# Fitting a minibinder to an Escherichia DUF3969 family protein

The starting design is a 76-residue minibinder set against a mostly helical patch of its target, a DUF3969 family protein from Escherichia. All structures and binding effects here are computed, and would need experiments to confirm them.

Target sequence: MENIMQLVCTIDNKYMDKFMAILLSGVLHSLKEGTITIDESELLVFRPFISRLLHKNDCDKELIEIIDLGCDLENIESLVPEYLDDAIKNLIIKTSDFTYAIKDSYPLSNKMEHAVSFMFRD

Starting design: MTSKEEVRKELYEFVKKQLGKLKLESAIFIIEAMVKGEVKRRGEKLSEEELKELIDIYKEAVKEIYEELEKEEEKS

Co-folded model of the target and the binder:
């Protein structure tokens, strides 16, 4: 049996804001360093569907706004590419401020057990 | 120092021709990035508060232009 390993993230709704903030920070810093493209960031997180799903499940409005603005990076690249770097830096700041504001809400030691798991399939 | 009326004149054609197909929130995001980028490029030494006030002036101008453009579309 050939092992095809899939990474699965199972996050309780009450920890979703912090998990997504961490993911956004990683994606945005990768964009800033040029190690992923805008297209890759859209495959990861910057899709309107993800924004709508988080909204439907009552996630923090600031988190949803950051994702919506990340979906606009494609437009900035197309219309005003000379300001793309500043736009990415703005989102990094917004995400850092959001993450700091919620840093005590979900202590790592108690609440994120088994957030990441692996599935194997043929 | 910079008045909203001067900013509105500066931005009207840019907003109408380049940004107007986007949602207002997207245009606001783009304008904020542009103002921050221009302040840094020119080497202007603004306090954090002065920069925020400048950005707010630009944001308000964009909002007013969008309202004006929407009214013009409703008439036609």
């Amino acid at each position: 049996m050939e092992n095809i390993m899939q990474l699965v993230c199972t996050i309780d709704n009450k920890y979703m804001d912090k998990f997504m903030a961490i993911l956004l920070s990683g994606v945005l810093h990768s964009l800033k360093e040029g190690t992923i493209t805008i297209d890759e960031s859209e495959l990861l997180v910057f899709r309107p569907f993800i924004s709508r799903l988080l909204h439907k499940n009552d996630c923090d409005k600031e988190l949803i706004e950051i994702i919506d603005l990340g979906c606009d990076l494609e437009n900035i690249e197309s219309l005003v590419p000379e300001y793309l770097d500043d736009a990415i830096k703005n989102l990094i700041i917004k995400t850092s401020d959001f993450t700091y504001a919620i840093k005590d809400s979900y202590p790592l030691s108690n609440k994120m057990e088994h957030a990441v798991s692996f599935m194997f399939r043929d | 120092m910079t008045s909203k009326e001067e900013v509105r004149k500066e931005l009207y054609e840019f907003v109408k021709k380049q940004l107007g197909k986007l949602k207002l929130e997207s245009a606001i995001f783009i304008i904020e990035a542009m103002v921050k980028g221009e302040v840094k490029r020119r080497g202007e030494k603004l306090s954090e508060e002065e920069l925020k006030e400048l950005i707010d002036i630009y944001k308000e101008a964009v909002k007013e232009i969008y309202e004006e453009l929407e009214k013009e579309e409703e008439k036609s």

The binder's second helix does most of the touching. Its Phe29 lies among target Leu69, Asp72, Leu73, Ile76, Ala87 and Leu91. Ile30 meets target Ile76, Ala33 meets target Ala87, and Met34 covers target Val80 and Tyr83. Binder Ser26, Lys36 and Glu38 hydrogen-bond to target Asp72, Asn90 and Tyr83 respectively, while Lys40 forms a salt bridge with target Asp86 but sits near target Lys89. From the first helix, Phe14 reaches Val80 in a target loop.

Each round alters the best design so far, called the incumbent.

## Lys36Glu

Can Lys36Glu be regarded as beneficial for engaging the target? No, it is predicted to be inconsequential. Lysine's hydrogen bond to target Asn90 gives way to a glancing contact, which suggests that this bond contributes little. The starting design remains the incumbent.

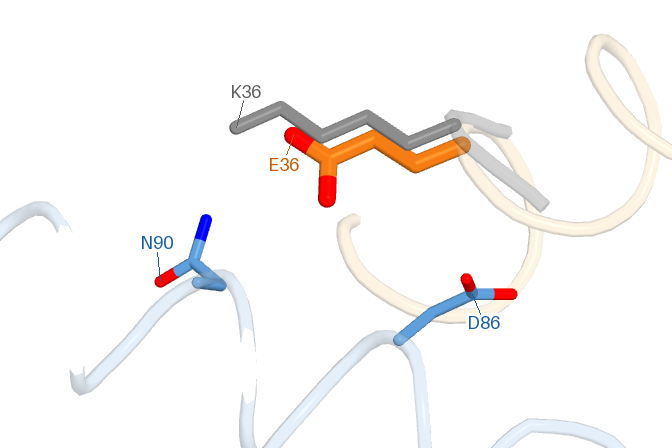
Lys36Glu beside target Asp86 and Asn90, with the old side chain gray, the new one orange and target residues blue. Throughout, dashed lines are the polar contacts of just the one model drawn; the text counts only contacts that most of the models share.

## Phe29Leu

If we make Phe29Leu, do we lose affinity? No, predicted affinity is kept. The smaller leucine holds on to target Ala87 and Leu91 and trades the ring's other partners for Asn90 and Lys94. The binder shifts, bringing Leu19 onto target Val80 and Leu22 onto target Ile76, which may offset the losses. The substitution is not retained.

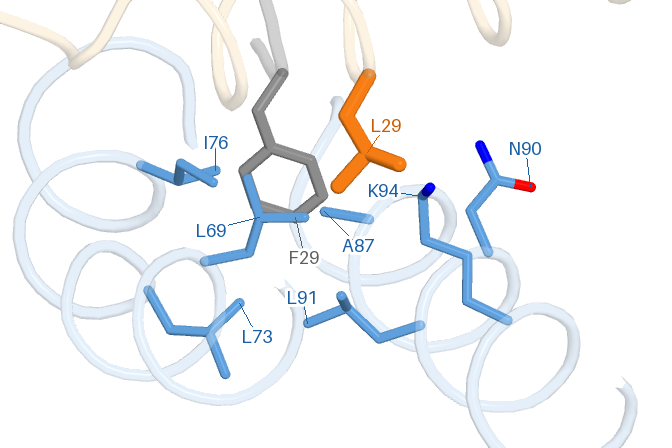
Phe29Leu with target Leu69, Leu73, Ile76, Ala87, Asn90, Leu91 and Lys94.

## Leu22Gln + Met34Val

Is complex formation favoured or disfavoured by Leu22Gln + Met34Val? Disfavoured, according to the prediction. Beforehand, Leu22 in the binder's loop grazes target Asn75, and Met34 rests on target Val80 and Tyr83. Afterwards the binder cannot be placed reliably, so contacts cannot show which substitution is responsible. Both are discarded.

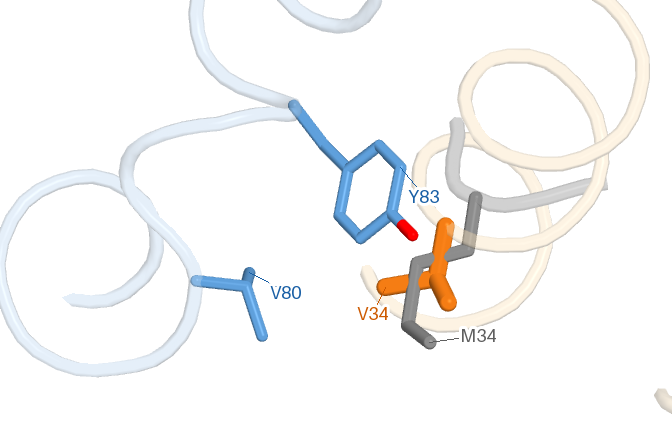
Met34Val with target Val80 and Tyr83.

## Met34Leu

What should Met34Leu do to complex formation? Formation is predicted to be disfavoured, and the incumbent stays. Again no dependable arrangement emerges. Leucine is hydrophobic like methionine, so its branched shape may be what fits poorly against target Val80 and Tyr83.

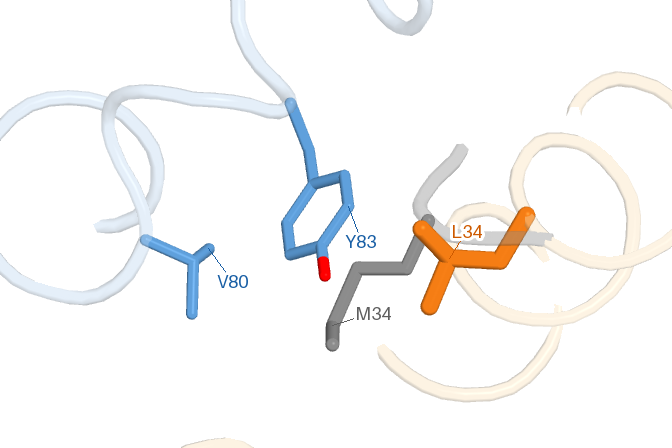
Met34Leu with target Val80 and Tyr83.

## Ile30Leu + Met34Trp

Does Ile30Leu + Met34Trp benefit engagement of the target? No, the modelled effect is negligible. Binder position 30 moves from target Ile76 to Tyr83, which the new tryptophan also touches. The binder resettles, gaining first-helix contacts with target Leu79, Val80 and Tyr83, while Phe29 leaves target Leu73 and Ile76. Gains and losses may cancel, and the pair is set aside.

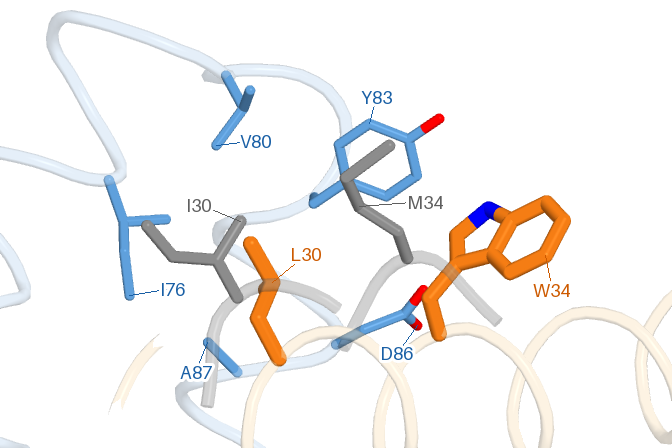
Ile30Leu + Met34Trp with target Ile76, Val80, Tyr83, Asp86 and Ala87.

## Phe29Met

Do we lose affinity with Phe29Met? No, we are predicted to gain it, and this design becomes the incumbent. Methionine keeps target Leu69, Ala87 and Leu91, gives up Asp72, Leu73 and Ile76, and adds Asn90. Binder Leu19, Lys21 and Leu22 settle onto target Val80, Leu79 and Ile76 respectively, although Lys36 and Glu38 lose their hydrogen bonds. Leucine causes a similar shift without benefit, so methionine's longer reach to target Leu69 may matter.

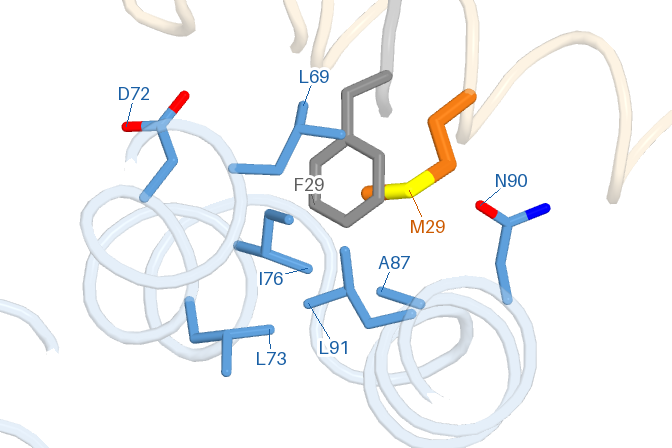
Phe29Met with target Leu69, Asp72, Leu73, Ile76, Ala87, Asn90 and Leu91.

## Phe14Gly

Does Phe14Gly favour or disfavour the complex? It is computed to disfavour it, and is dropped. Without a side chain, this first-helix position loses its hold on target Val80, and binder Leu19 comes away from that valine too. Lost hydrophobic cover is a likely cause, and glycine may also loosen the helix.

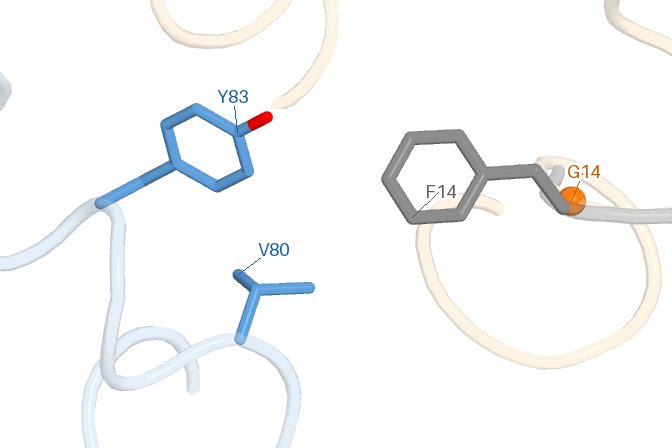
Phe14Gly with target Val80 and Tyr83.

## Gln18Lys + Glu25Ala

Can Gln18Lys + Glu25Ala be considered beneficial for binding? Yes, a benefit is predicted, and both join Met29 in the incumbent. Where glutamine only skims target Leu79 and Val80, Lys18 hydrogen-bonds to the Leu79 backbone and leans on Val80, though binder Lys21 releases Leu79. Position 25 stays at the fringe, near target Leu69. The lysine makes the more visible change, but neither substitution is tested alone.

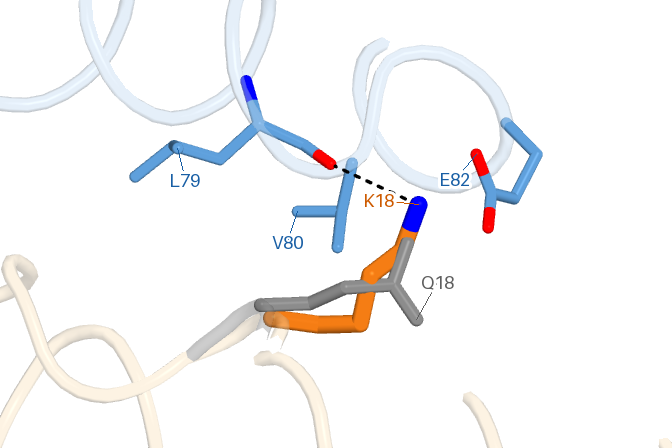
Gln18Lys with target Leu79, Val80 and Glu82.

## Phe14Leu + Met29Phe

If we make Phe14Leu + Met29Phe, does affinity fall? No, computed affinity rises, and both are carried forward. Leu14 only brushes target Val80, while the restored Phe29 adds target Leu91 to the Leu69, Ala87 and Asn90 that methionine touches by this stage. Binder Lys18 swaps its backbone hydrogen bond for a salt bridge with target Glu82, and Lys21 returns to target Leu79. Credit cannot be divided, but the best choice at position 29 may depend on the rest of the binder.

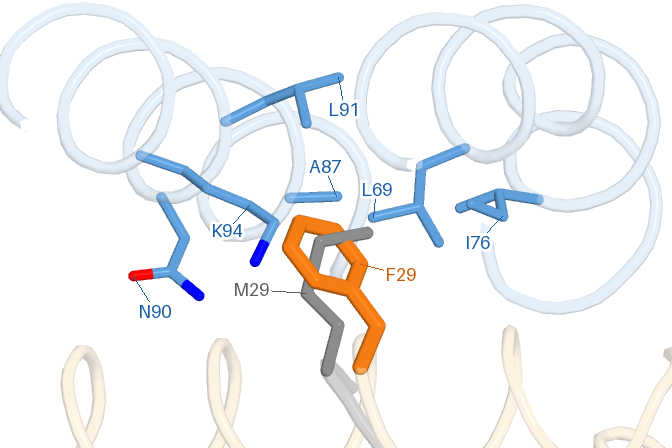
Met29Phe with target Leu69, Ile76, Ala87, Asn90, Leu91 and Lys94.

## Lys21Gly + Phe29Tyr

What outcome should we expect from Lys21Gly + Phe29Tyr? Complex formation is predicted to be strongly disfavoured, so the incumbent stands. Glycine gives up lysine's contact with target Leu79. Tyrosine keeps the ring's partners and adds hydrogen bonds to the backbone of target Ala87 and Leu91. The cost could come from uncovering Leu79, weakening the first helix or burying a hydroxyl; this round cannot separate them.

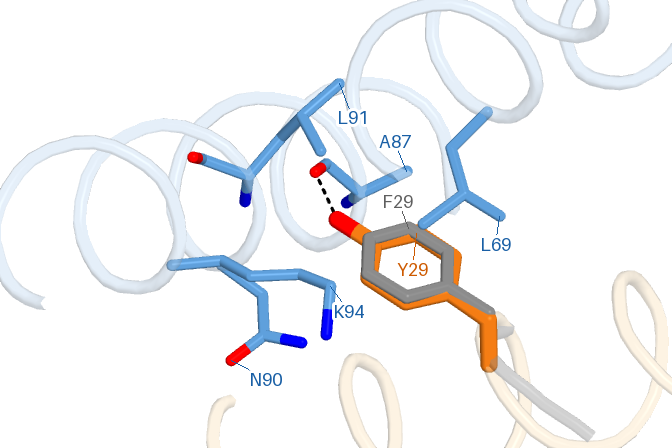
Phe29Tyr with target Leu69, Ala87, Asn90, Leu91 and Lys94.

## Met34Glu

Is the complex favoured or disfavoured by Met34Glu? Heavily disfavoured, as modelled. Glutamate lies against target Tyr83 as methionine does, but brings a negative charge close to target Asp86. Repulsion is a plausible cause, and binder Lys18 and Leu19 also lose target Val80. The incumbent is unchanged.

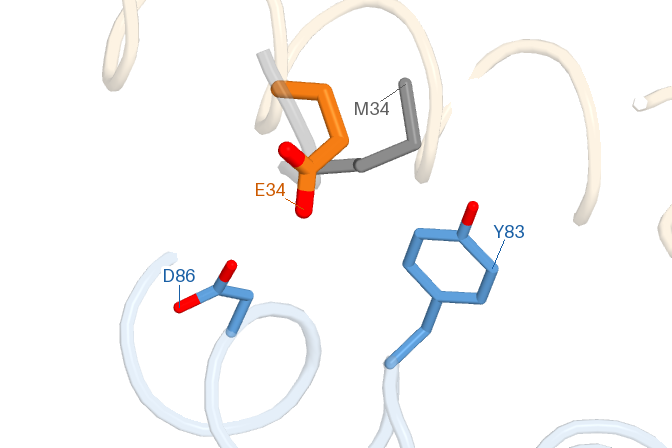
Met34Glu with target Tyr83 and Asp86.

## Ile30Arg

How should Ile30Arg affect complex formation? It is predicted to disfavour it severely, and is rejected. Isoleucine sits against target Ile76, whereas the arginine variant has no trustworthy bound position. A long, charged side chain is probably a poor match for this nonpolar spot.

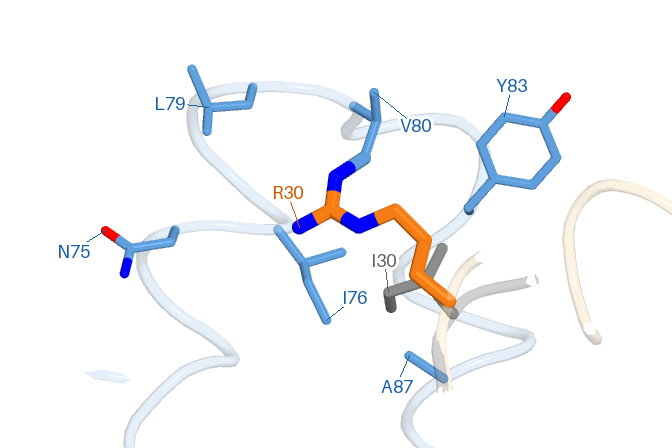
Ile30Arg with target Asn75, Ile76, Leu79, Val80, Tyr83 and Ala87.

## Ile30Trp

Is Ile30Trp beneficial for engaging the target? No, it is expected to be highly detrimental, and isoleucine stays. Tryptophan spreads beyond target Ile76 to Leu69, Asp72, Leu73 and Ala87, while binder Phe29 loses Ala87 and Leu22 loses target Leu79. The large ring may crowd its neighbours: touching more of the target need not mean fitting it better.

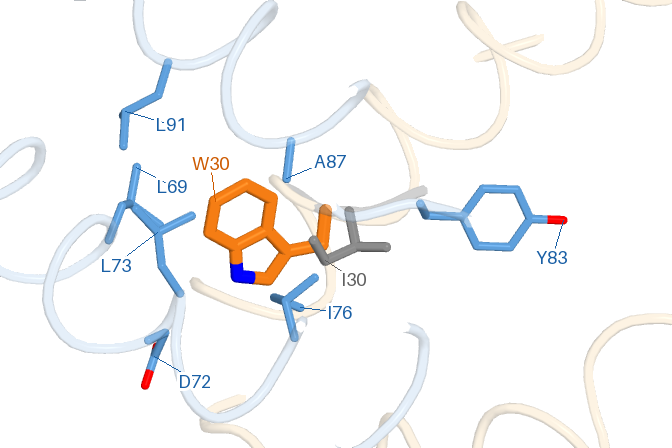
Ile30Trp with target Leu69, Asp72, Leu73, Ile76, Tyr83, Ala87 and Leu91.

## Met34Leu in the current incumbent

If we make Met34Leu in this changed background, do we lose affinity? Yes, predicted affinity falls sharply, and the substitution is dropped. Leucine preserves the contact with target Tyr83, but binder Ala33 leaves target Asp86, Arg41 loses its salt bridge to that aspartate, and Lys36 loses a regained hydrogen bond to target Asn90. Branching may disturb how this stretch of helix sits.

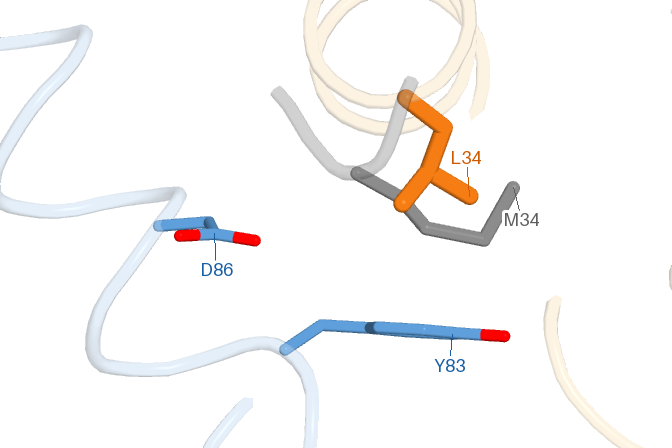
Met34Leu with target Tyr83 and Asp86.

## Gly37Asn

Does Gly37Asn favour or disfavour complex formation? It greatly disfavours it in the prediction, so glycine is kept. This second-helix glycine scarcely reaches target Asp86, and asparagine hydrogen-bonds to it. Yet binder Ala33 and Arg41 both lose Asp86, and Lys36 loses its bond to target Asn90. The added side chain may prop the helix away from the surface.

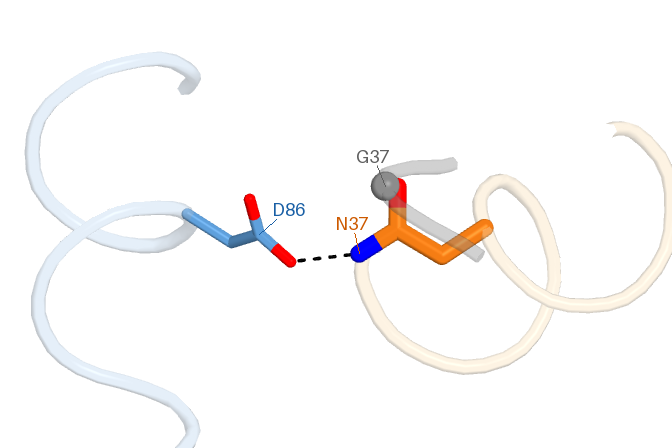
Gly37Asn with target Asp86.

## Met34Gly

What is the expected outcome of Met34Gly? Complex formation is predicted to be favoured, giving a new incumbent. Methionine's contact with target Tyr83 dwindles to a light touch, binder Leu14 and Ile30 close onto that ring, and Lys36 loses its bond to target Asn90. Removing the side chain may let the tyrosine nestle between the binder's helices. The contacts are not a full explanation, since the same gains accompany Lys21Gly + Phe29Tyr, and bulky Trp34 is tolerated alongside Leu30 in an earlier, shifted arrangement.

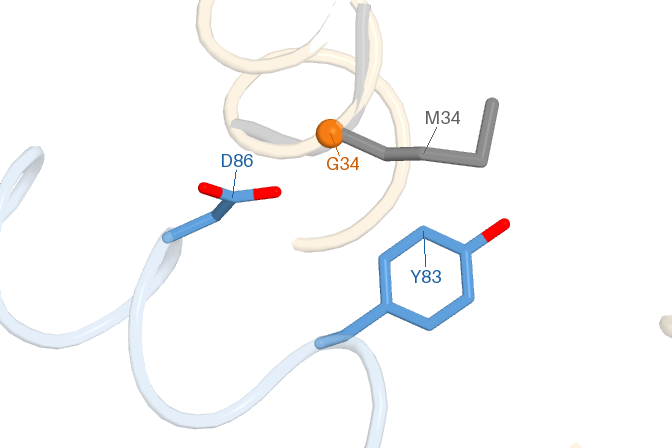
Met34Gly with target Tyr83 and Asp86.

## Phe14Leu + Gln18Lys + Glu25Ala + Met34Gly

The best design overall carries these four substitutions, with position 29 back at phenylalanine. It is predicted to bind far better than the start, through a confidently modelled interface.

Final design: MTSKEEVRKELYELVKKKLGKLKLASAIFIIEAGVKGEVKRRGEKLSEEELKELIDIYKEAVKEIYEELEKEEEKS

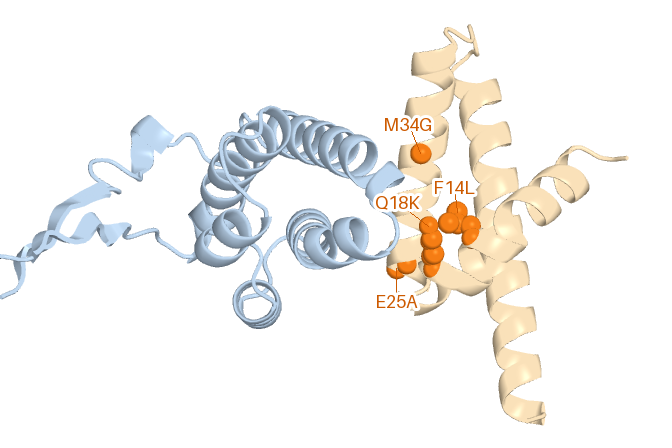
The whole final complex, with the target pale blue, the binder pale orange and side chains that differ from the start as orange spheres.

What does this target want from a binder? The predictions favour a hydrophobic centre of well-matched size. Binder Phe29 lies against target Leu69, Ala87, Asn90, Leu91 and Lys94, with methionine also serving in an earlier background, and Ile30 spans target Ile76, Val80 and Tyr83. Around them, binder Leu14 and Ile31 meet target Tyr83, Lys18 and Leu19 cover target Val80, and Lys21 and Leu22 cover target Leu79.

At the acidic rim, the favoured design pairs binder Lys18 with target Glu82, Arg41 with target Asp86, and Ser26 with target Asp72. Its Ala33, Gly34 and Gly37 keep the surface low opposite target Asp86, while the Lys36 hydrogen bond appears dispensable.

The predictions argue against glycine at binder position 14, arginine or tryptophan at 30, leucine or glutamate at 34, asparagine at 37, and the pairs Leu22Gln + Met34Val and Lys21Gly + Phe29Tyr. An extra hydrogen bond is no guarantee of a predicted gain, so judge it together with whatever the neighbouring residues give up.